# A minibinder against a Caulobacter response regulator receiver protein

The starting design was an 89-residue helical minibinder with no reliably predicted position on its target, a response regulator receiver protein from Caulobacter. All structures and effects described here came from a structure prediction model and may differ from real binding.

Target sequence: MSQAPPVRAPRVLVLDQDAAVRQALCFSLGLEGYGVEPFGDAESFVNRLQAGGVDAVIIGHAPPAIAGPPMAKAARYAGDDIAILMTATHPAADLRRAARRDGVSLIEKPLMGDALPQALEAALRGVVDAQRPGLDR

Starting binder: MNEEEYRKLFKRAAKALKKFARKHGDEKLIRMIEALEKNKPYSGDALIEMALGLASYISRKYKDSPDILELKEEFKEIYEEFLKLKRKQ

This is the structural model for those sequences.
Amino acid sequence: MSQAPPVRAPRVLVLDQDAAVRQALCFSLGLEGYGVEPFGDAESFVNRLQAGGVDAVIIGHAPPAIAGPPMAKAARYAGDDIAILMTATHPAADLRRAARRDGVSLIEKPLMGDALPQALEAALRGVVDAQRPGLDR
Amino acid sequence: MNEEEYRKLFKRAAKALKKFARKHGDEKLIRMIEALEKNKPYSGDALIEMALGLASYISRKYKDSPDILELKEEFKEIYEEFLKLKRKQ
């Protein structure tokens, strides 16, 4: 039995205060086949979430400018089918615990190697599996 | 203001990526790196972040190459220097 995977590019929102990080993620995730939309502030990010059509978010935790956990909560409220990832430099234990509790994939910077692309792919696959158990039978 | 230092660090990163790409005969990767080198609208720190992202992409594409270990070590050093420059701002 043969079943082709969905071919549409997943829509990924990137929220990070650092323009260099936003540009780099647009570039690198575009190489992986994702449709990336960058955001530099929480208000524009939340407004975009409300318009729908979002498959995943990558939230750069960098308080006080962007506090990751509230933005992850906003994404969860916008849709149960949205994969939520968070990046942080030297994440503290309380952030790690909150991410585990809230089902958020936490990736430590630097964003080298395969950690972020693999986590994004796994998070998106996990959402699909949860929405349609048995599709991969 | 560390723009000159950022661009120097980016040149180091681009050199490492091109060395890898040439060894693997990856012409498309070479053209991508050269396009980044010519891109004057981006700041030096954005270019370094793009180089880090490209190293991540290469690590996935060439995961079985023994040359990946050398590239990862070089980029670990590049990232540490990048952090030092950001702290000076």

Each round mutated the best design so far, called the parent, and compared the result with it. All mutations were in the binder.

## Round 1: E49Y/S56L/Y57F

E49Y/S56L/Y57F ranked about level with the starting design, which remained the parent. The mutations made helix 3 more hydrophobic, removing a negative charge and the hydroxyls at positions 56 and 57. Neither design had a dependable placement, so there were no contacts to compare.

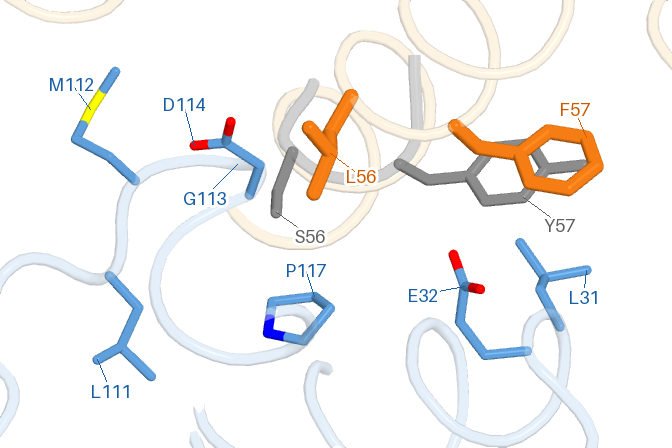
S56L and Y57F near target Leu31, Glu32 and Gly113, with old side chains in gray, new ones in orange and target residues in blue. Here and below, any dashes link polar atoms that lie close in one sampled model; the discussion ignores those that don't recur across predictions.

## Round 2: P41K/D45E/Y79K

P41K/D45E/Y79K was predicted to strengthen binding and became the parent. The binder now took up a defined position. Lys41, in a loop, grazed target Gln23, while Lys79 in helix 4 lay against target Met112, a contact suited to the hydrocarbon stem of lysine. Glu45 in helix 3 sat near target Asp18, a potentially repulsive pairing. The gain could not be assigned to any one mutation.

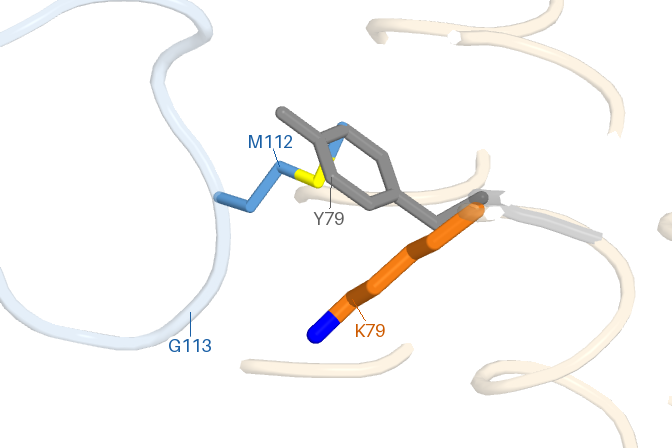
Y79K beside target Met112 and Gly113, with the old binder superimposed on the new pose.

## Round 3: E45M/R60K/F82V

With E45M/R60K/F82V, the design ranked worse and was discarded. Its placement became uncertain. Methionine removed the like charge near target Asp18, but the other mutations altered existing contacts: Arg60 in helix 3 had formed a salt bridge with target Glu32, and Phe82 in helix 4 had brushed target Met112. The shorter lysine and smaller valine may have fallen short of these partners.

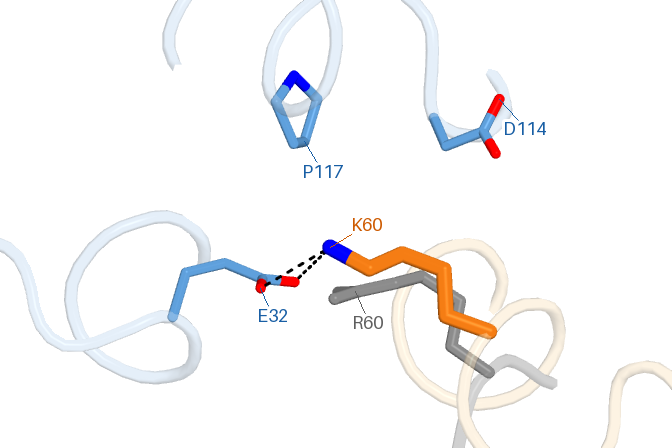
R60K near target Glu32, Asp114 and Pro117.

## Round 4: M32I

M32I left predicted binding essentially unchanged, and the parent was kept. Binder Met32, in helix 2, had rested against target Phe27 and Leu31. The shorter, branched isoleucine reached only Phe27. Elsewhere, binder Arg60 gained a salt bridge with target Asp114, which may have offset the lost contact.

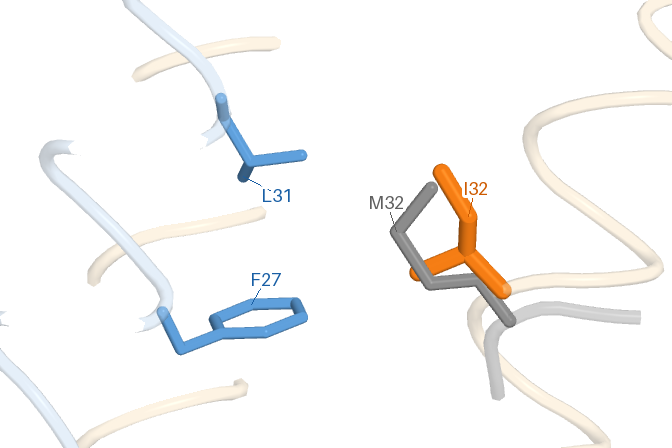
M32I beside target Phe27 and Leu31.

## Round 5: S43P

S43P was predicted to weaken binding greatly and was rejected. Ser43, in the loop before helix 3, had only skimmed target Ala20 and Gln23, yet with proline the binder had no settled position. Such light contacts hardly explained the loss. Proline restricts the backbone and lacks an amide hydrogen, so it may have distorted the loop.

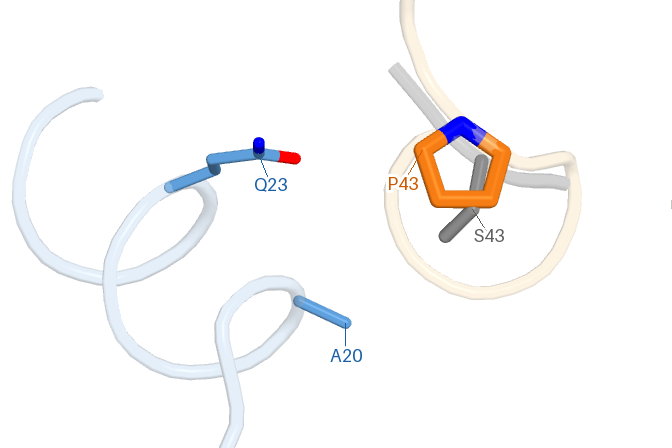
S43P near target Ala20 and Gln23.

## Round 6: L36H/Y42Q/Y57F

The L36H/Y42Q/Y57F variant ranked far worse and was dropped. In the parent, Leu36 in helix 2 met target Phe27, the loop residue Tyr42 lay against target Gln23, and Tyr57 in helix 3 covered target Leu31. The variant could not be placed reliably. A polar histidine beside Phe27, the missing ring at position 42 or the missing hydroxyl at 57 could each have contributed.

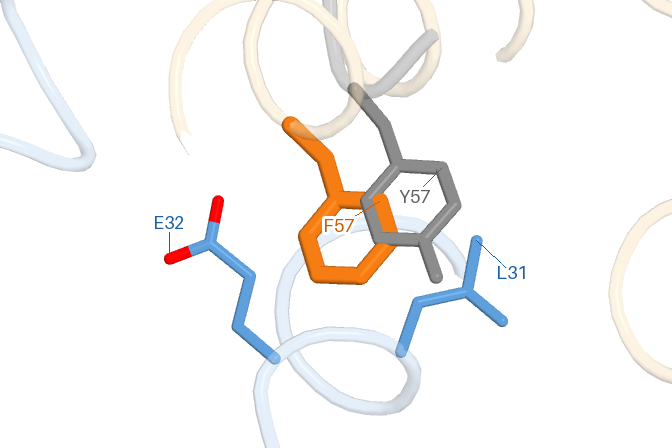
Y57F beside target Leu31 and Glu32.

## Round 7: S56G/R60A/K79M

S56G/R60A/K79M was predicted to bind far worse, so the parent stayed. Ser56 in helix 3 had hydrogen-bonded to the backbone of target Gly113, and Arg60 had paired with target Glu32. Glycine and alanine can make neither side-chain interaction, which plausibly explained why the binder lost its defined position. Methionine might have replaced Lys79 against target Met112, but its own effect was not separable.

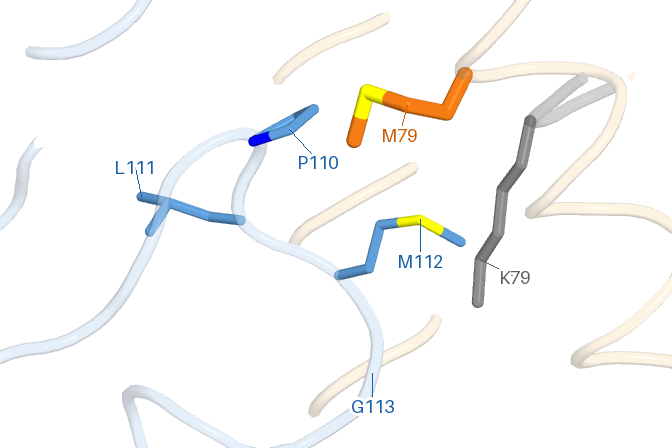
K79M near the target loop from Pro110 to Gly113.

## Round 8: Y42H/M50Y/S56Q

Y42H/M50Y/S56Q also ranked far below the parent and was set aside. No clear binding arrangement remained. Met50 in helix 3 had fitted against target Gln23, Ala24 and Phe27, where a rigid tyrosine may have been too bulky. Histidine offered target Gln23 a smaller ring than Tyr42 had, and glutamine may have been too long to reproduce the hydrogen bond from Ser56 to target Gly113.

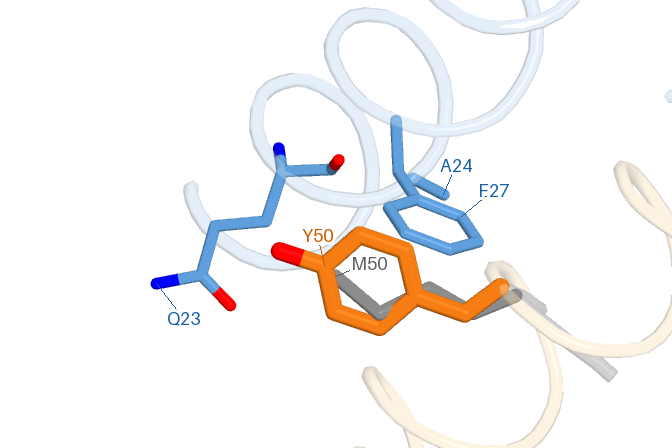
M50Y beside target Gln23, Ala24 and Phe27.

## Round 9: Y42I/R60I/L83I

For Y42I/R60I/L83I, predicted binding was much weaker, and the variant was not kept. Its position on the target was unresolved. Isoleucine took away both the ring against target Gln23 and the charge that paired with target Glu32. In helix 4, it changed the branching of Leu83, which had nestled against target Pro110 and Met112. Any of these changes could have mattered.

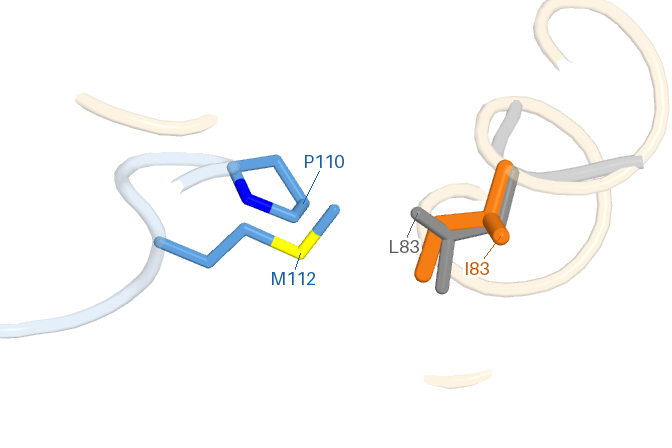
L83I near target Pro110 and Met112, with the variant superimposed on the parent's pose.

## Round 10: L54Y

L54Y ranked far worse and was discarded. Leu54 in helix 3 had made hydrophobic contact with target Phe27 and Leu31, whereas the tyrosine variant found no reliable placement. A large ring with a polar tip probably fitted poorly in the space that leucine had occupied.

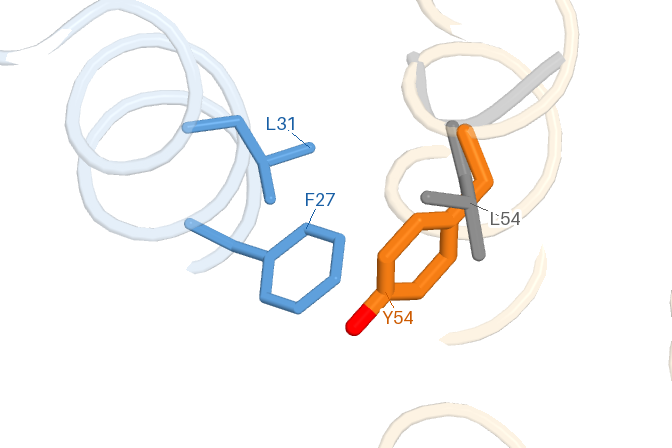
L54Y near target Phe27 and Leu31, with the variant superimposed on the parent's pose.

## Round 11: Y42R/E45V/R60K

Y42R/E45V/R60K was predicted to weaken binding sharply, leaving the parent in place. The binder's position again became doubtful. Valine removed the like charge near target Asp18, but the variant also gave up the ring against target Gln23 and the arginine paired with target Glu32. As in round 3, the change at position 45 came with R60K, so the value of relieving the repulsion stayed unknown.

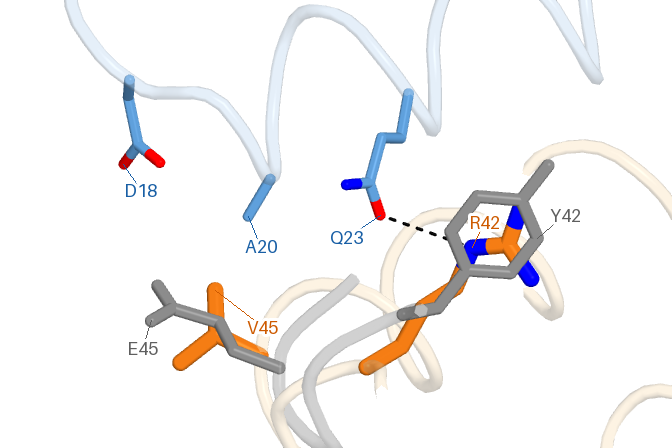
Y42R and E45V near target Asp18, Ala20 and Gln23.

## Round 12: L54F

L54F ranked worse and was rejected. The contacts of Leu54 with target Phe27 and Leu31 again gave way to an uncertain placement. Phenylalanine lacks the hydroxyl of tyrosine and cost less, but the two results together suggested that the aromatic ring itself was a poor fit here.

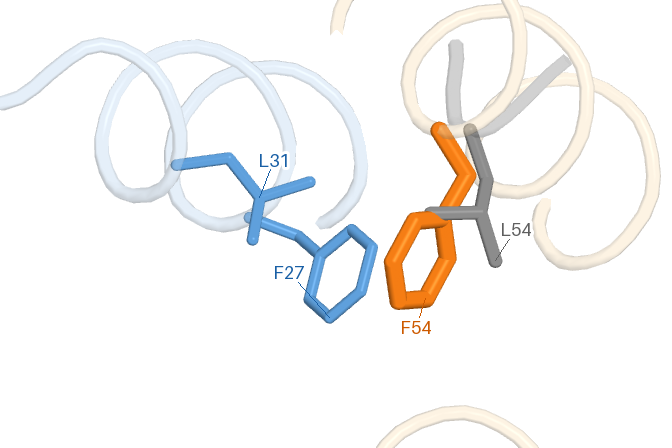
L54F beside target Phe27 and Leu31.

## Round 13: S56N

S56N was predicted to strengthen binding greatly and became the parent. Serine had hydrogen-bonded to the backbone of target Gly113. Asparagine bonded to the backbones of both Met112 and Gly113 and also lay snugly against Gly113. Its amide can donate and accept hydrogen bonds, and its length apparently matched this target loop. The glutamine tried in round 8 carried the same group on a longer chain, although accompanying mutations clouded that comparison.

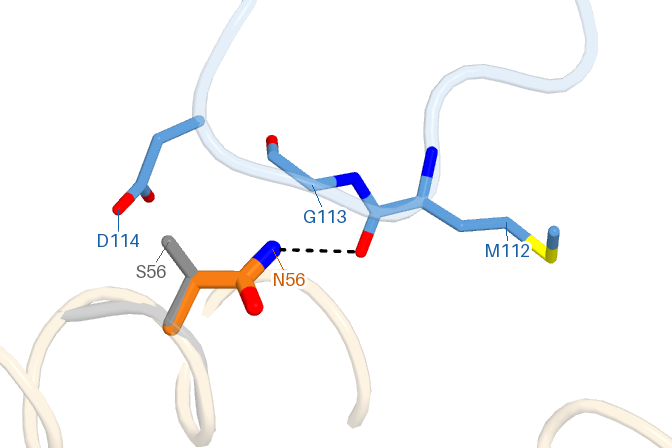
S56N beside target Met112, Gly113 and Asp114.

## Round 14: G53F

On its own, G53F ranked far worse than the new parent and was not retained. Gly53 in helix 3 had made only glancing contact with target Ser28, and phenylalanine made fuller contact with the same residue. The contacts did not explain the loss, though the ring may have been hard to accommodate in this arrangement.

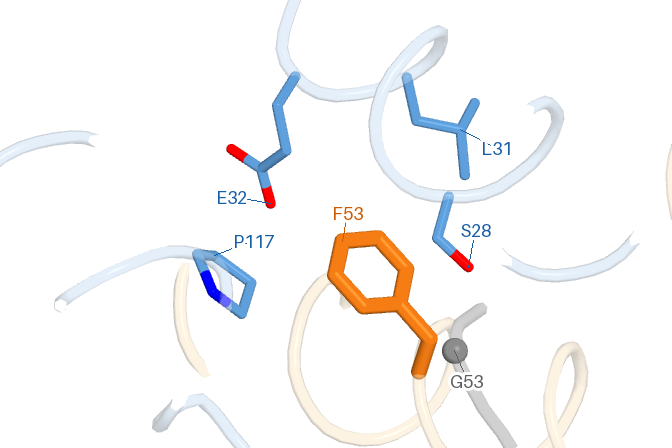
G53F near target Ser28, Leu31 and Glu32.

## Round 15: L54M/F82A/L83H

L54M/F82A/L83H was predicted to bind much worse and was dropped. Met54 reached target Phe27 and Leu31, whereas Leu54 in this parent met only Leu31. Helix 4, however, lost contact: Ala82 no longer reached target Met112 as Phe82 had, and His83 only brushed target Pro110 and Met112, where Leu83 had sat firmly. The loss of this hydrophobic cover was a likely cause, although no mutation was isolated.

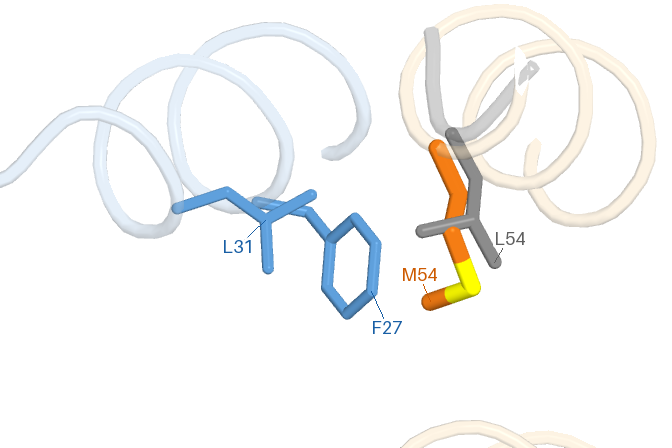
L54M beside target Phe27 and Leu31.

## Round 16: E49R/G53F/S59I

E49R/G53F/S59I ranked far better and became the parent. All three positions lay in helix 3. Glu49 had skimmed target Ala20, Val21 and Ala24, whereas Arg49 lay closely against them, presumably using its long aliphatic stem. Phe53 now contacted target Ala24, Leu25, Ser28 and Leu111, spanning the target's helix and neighboring loop. Position 59 had no consistent target contact before or after.

Since G53F alone had been strongly unfavorable, the gain required one or both of its companions. They may have let the ring settle into a more hydrophobic site than it reached in round 14.

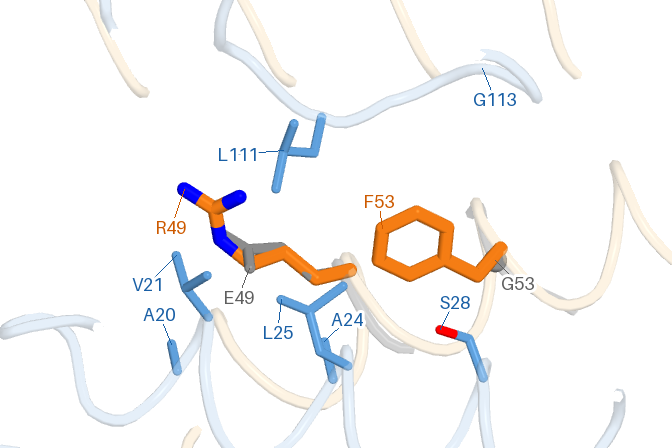
E49R and G53F beside target Ala20, Val21, Ala24, Leu25, Ser28 and Leu111.

## Round 17: L36F/A46G/K79R

Predicted binding fell steeply with L36F/A46G/K79R, and the parent was retained. Phe36 still met target Phe27, and Arg79 still met target Met112. The clearest change was in helix 3, where Ala46 had fitted against target Ala20 and Gln23 and glycine scarcely reached them. Losing that methyl group may have loosened both the interface and the helix, though the two larger side chains could also have fitted badly.

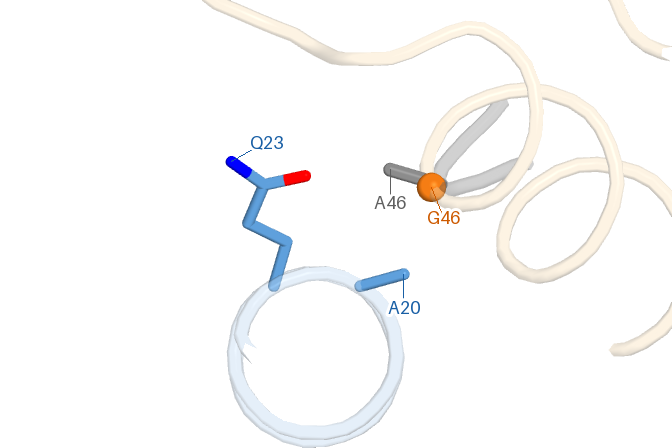
A46G beside target Ala20 and Gln23.

## Round 18: Y42L/L54Y/N56Y

Y42L/L54Y/N56Y ranked far worse and was discarded. The variant had no trustworthy placement. It replaced the Tyr42 ring against target Gln23, repeated the unfavorable tyrosine at position 54 beside target Phe27, and removed the amide that bonded to the backbone of target Met112 and Gly113. A bulky tyrosine was unlikely to reproduce the close fit of Asn56.

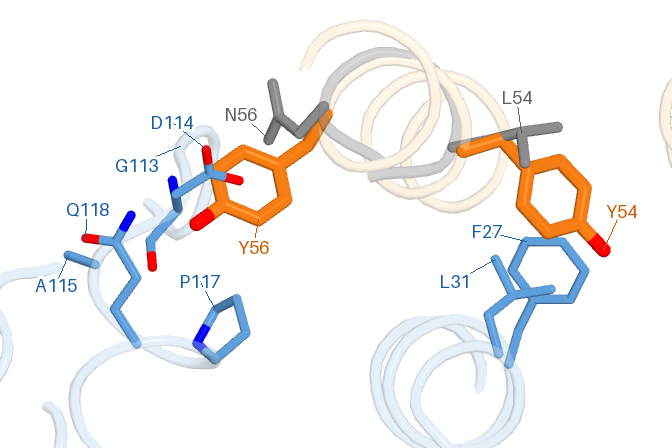
N56Y and L54Y near target Phe27, Leu31, Gly113 and Asp114, with the variant superimposed on the parent's pose.

## What the target wants from a binder

The best design came from round 16 and carried P41K/D45E/E49R/G53F/S56N/S59I/Y79K. It ranked far better than the start, and its interface was predicted with confidence.

Final binder: MNEEEYRKLFKRAAKALKKFARKHGDEKLIRMIEALEKNKKYSGEALIRMALFLANYIIRKYKDSPDILELKEEFKEIKEEFLKLKRKQ

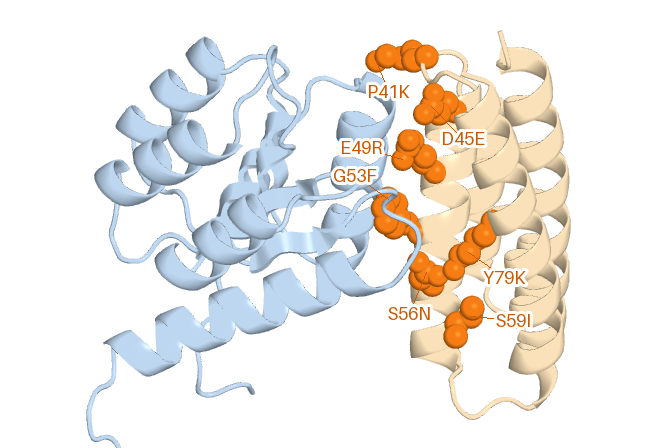
The final complex, with the target in pale blue, the binder in pale orange and side chains that differ from the start as orange spheres.

The predictions favored a closely fitted, largely hydrophobic face on binder helix 3. Small Ala46, long Arg49 and flexible Met50 covered the target helix from Ala20 to Phe27. The Phe53 ring reached target Leu25 and Leu111, but was favored only in the company of E49R/S59I. Binder Met32, Leu36, Leu54 and Tyr57 surrounded target Phe27 and Leu31, and the Tyr42 ring lay against target Gln23. From helix 4, the Lys79 stem, Phe82 and Leu83 covered target Met112, with Leu83 also meeting Pro110.

Polar contacts were favored at two sites: a short amide at binder position 56 for the backbone of target Met112 and Gly113, the clearest gain from a single mutation, and arginine at 60 for target Glu32 and Asp114. Binder Glu45 remained near target Asp18, with no evidence that removing its charge helped.

The predictions argued against proline at binder position 43 and aromatic rings at 54. Less certainly, because the mutations came in groups, they also disfavored replacing Tyr42 or Arg60, trimming Ala46 or Phe82, and putting polar side chains at 36 or 83.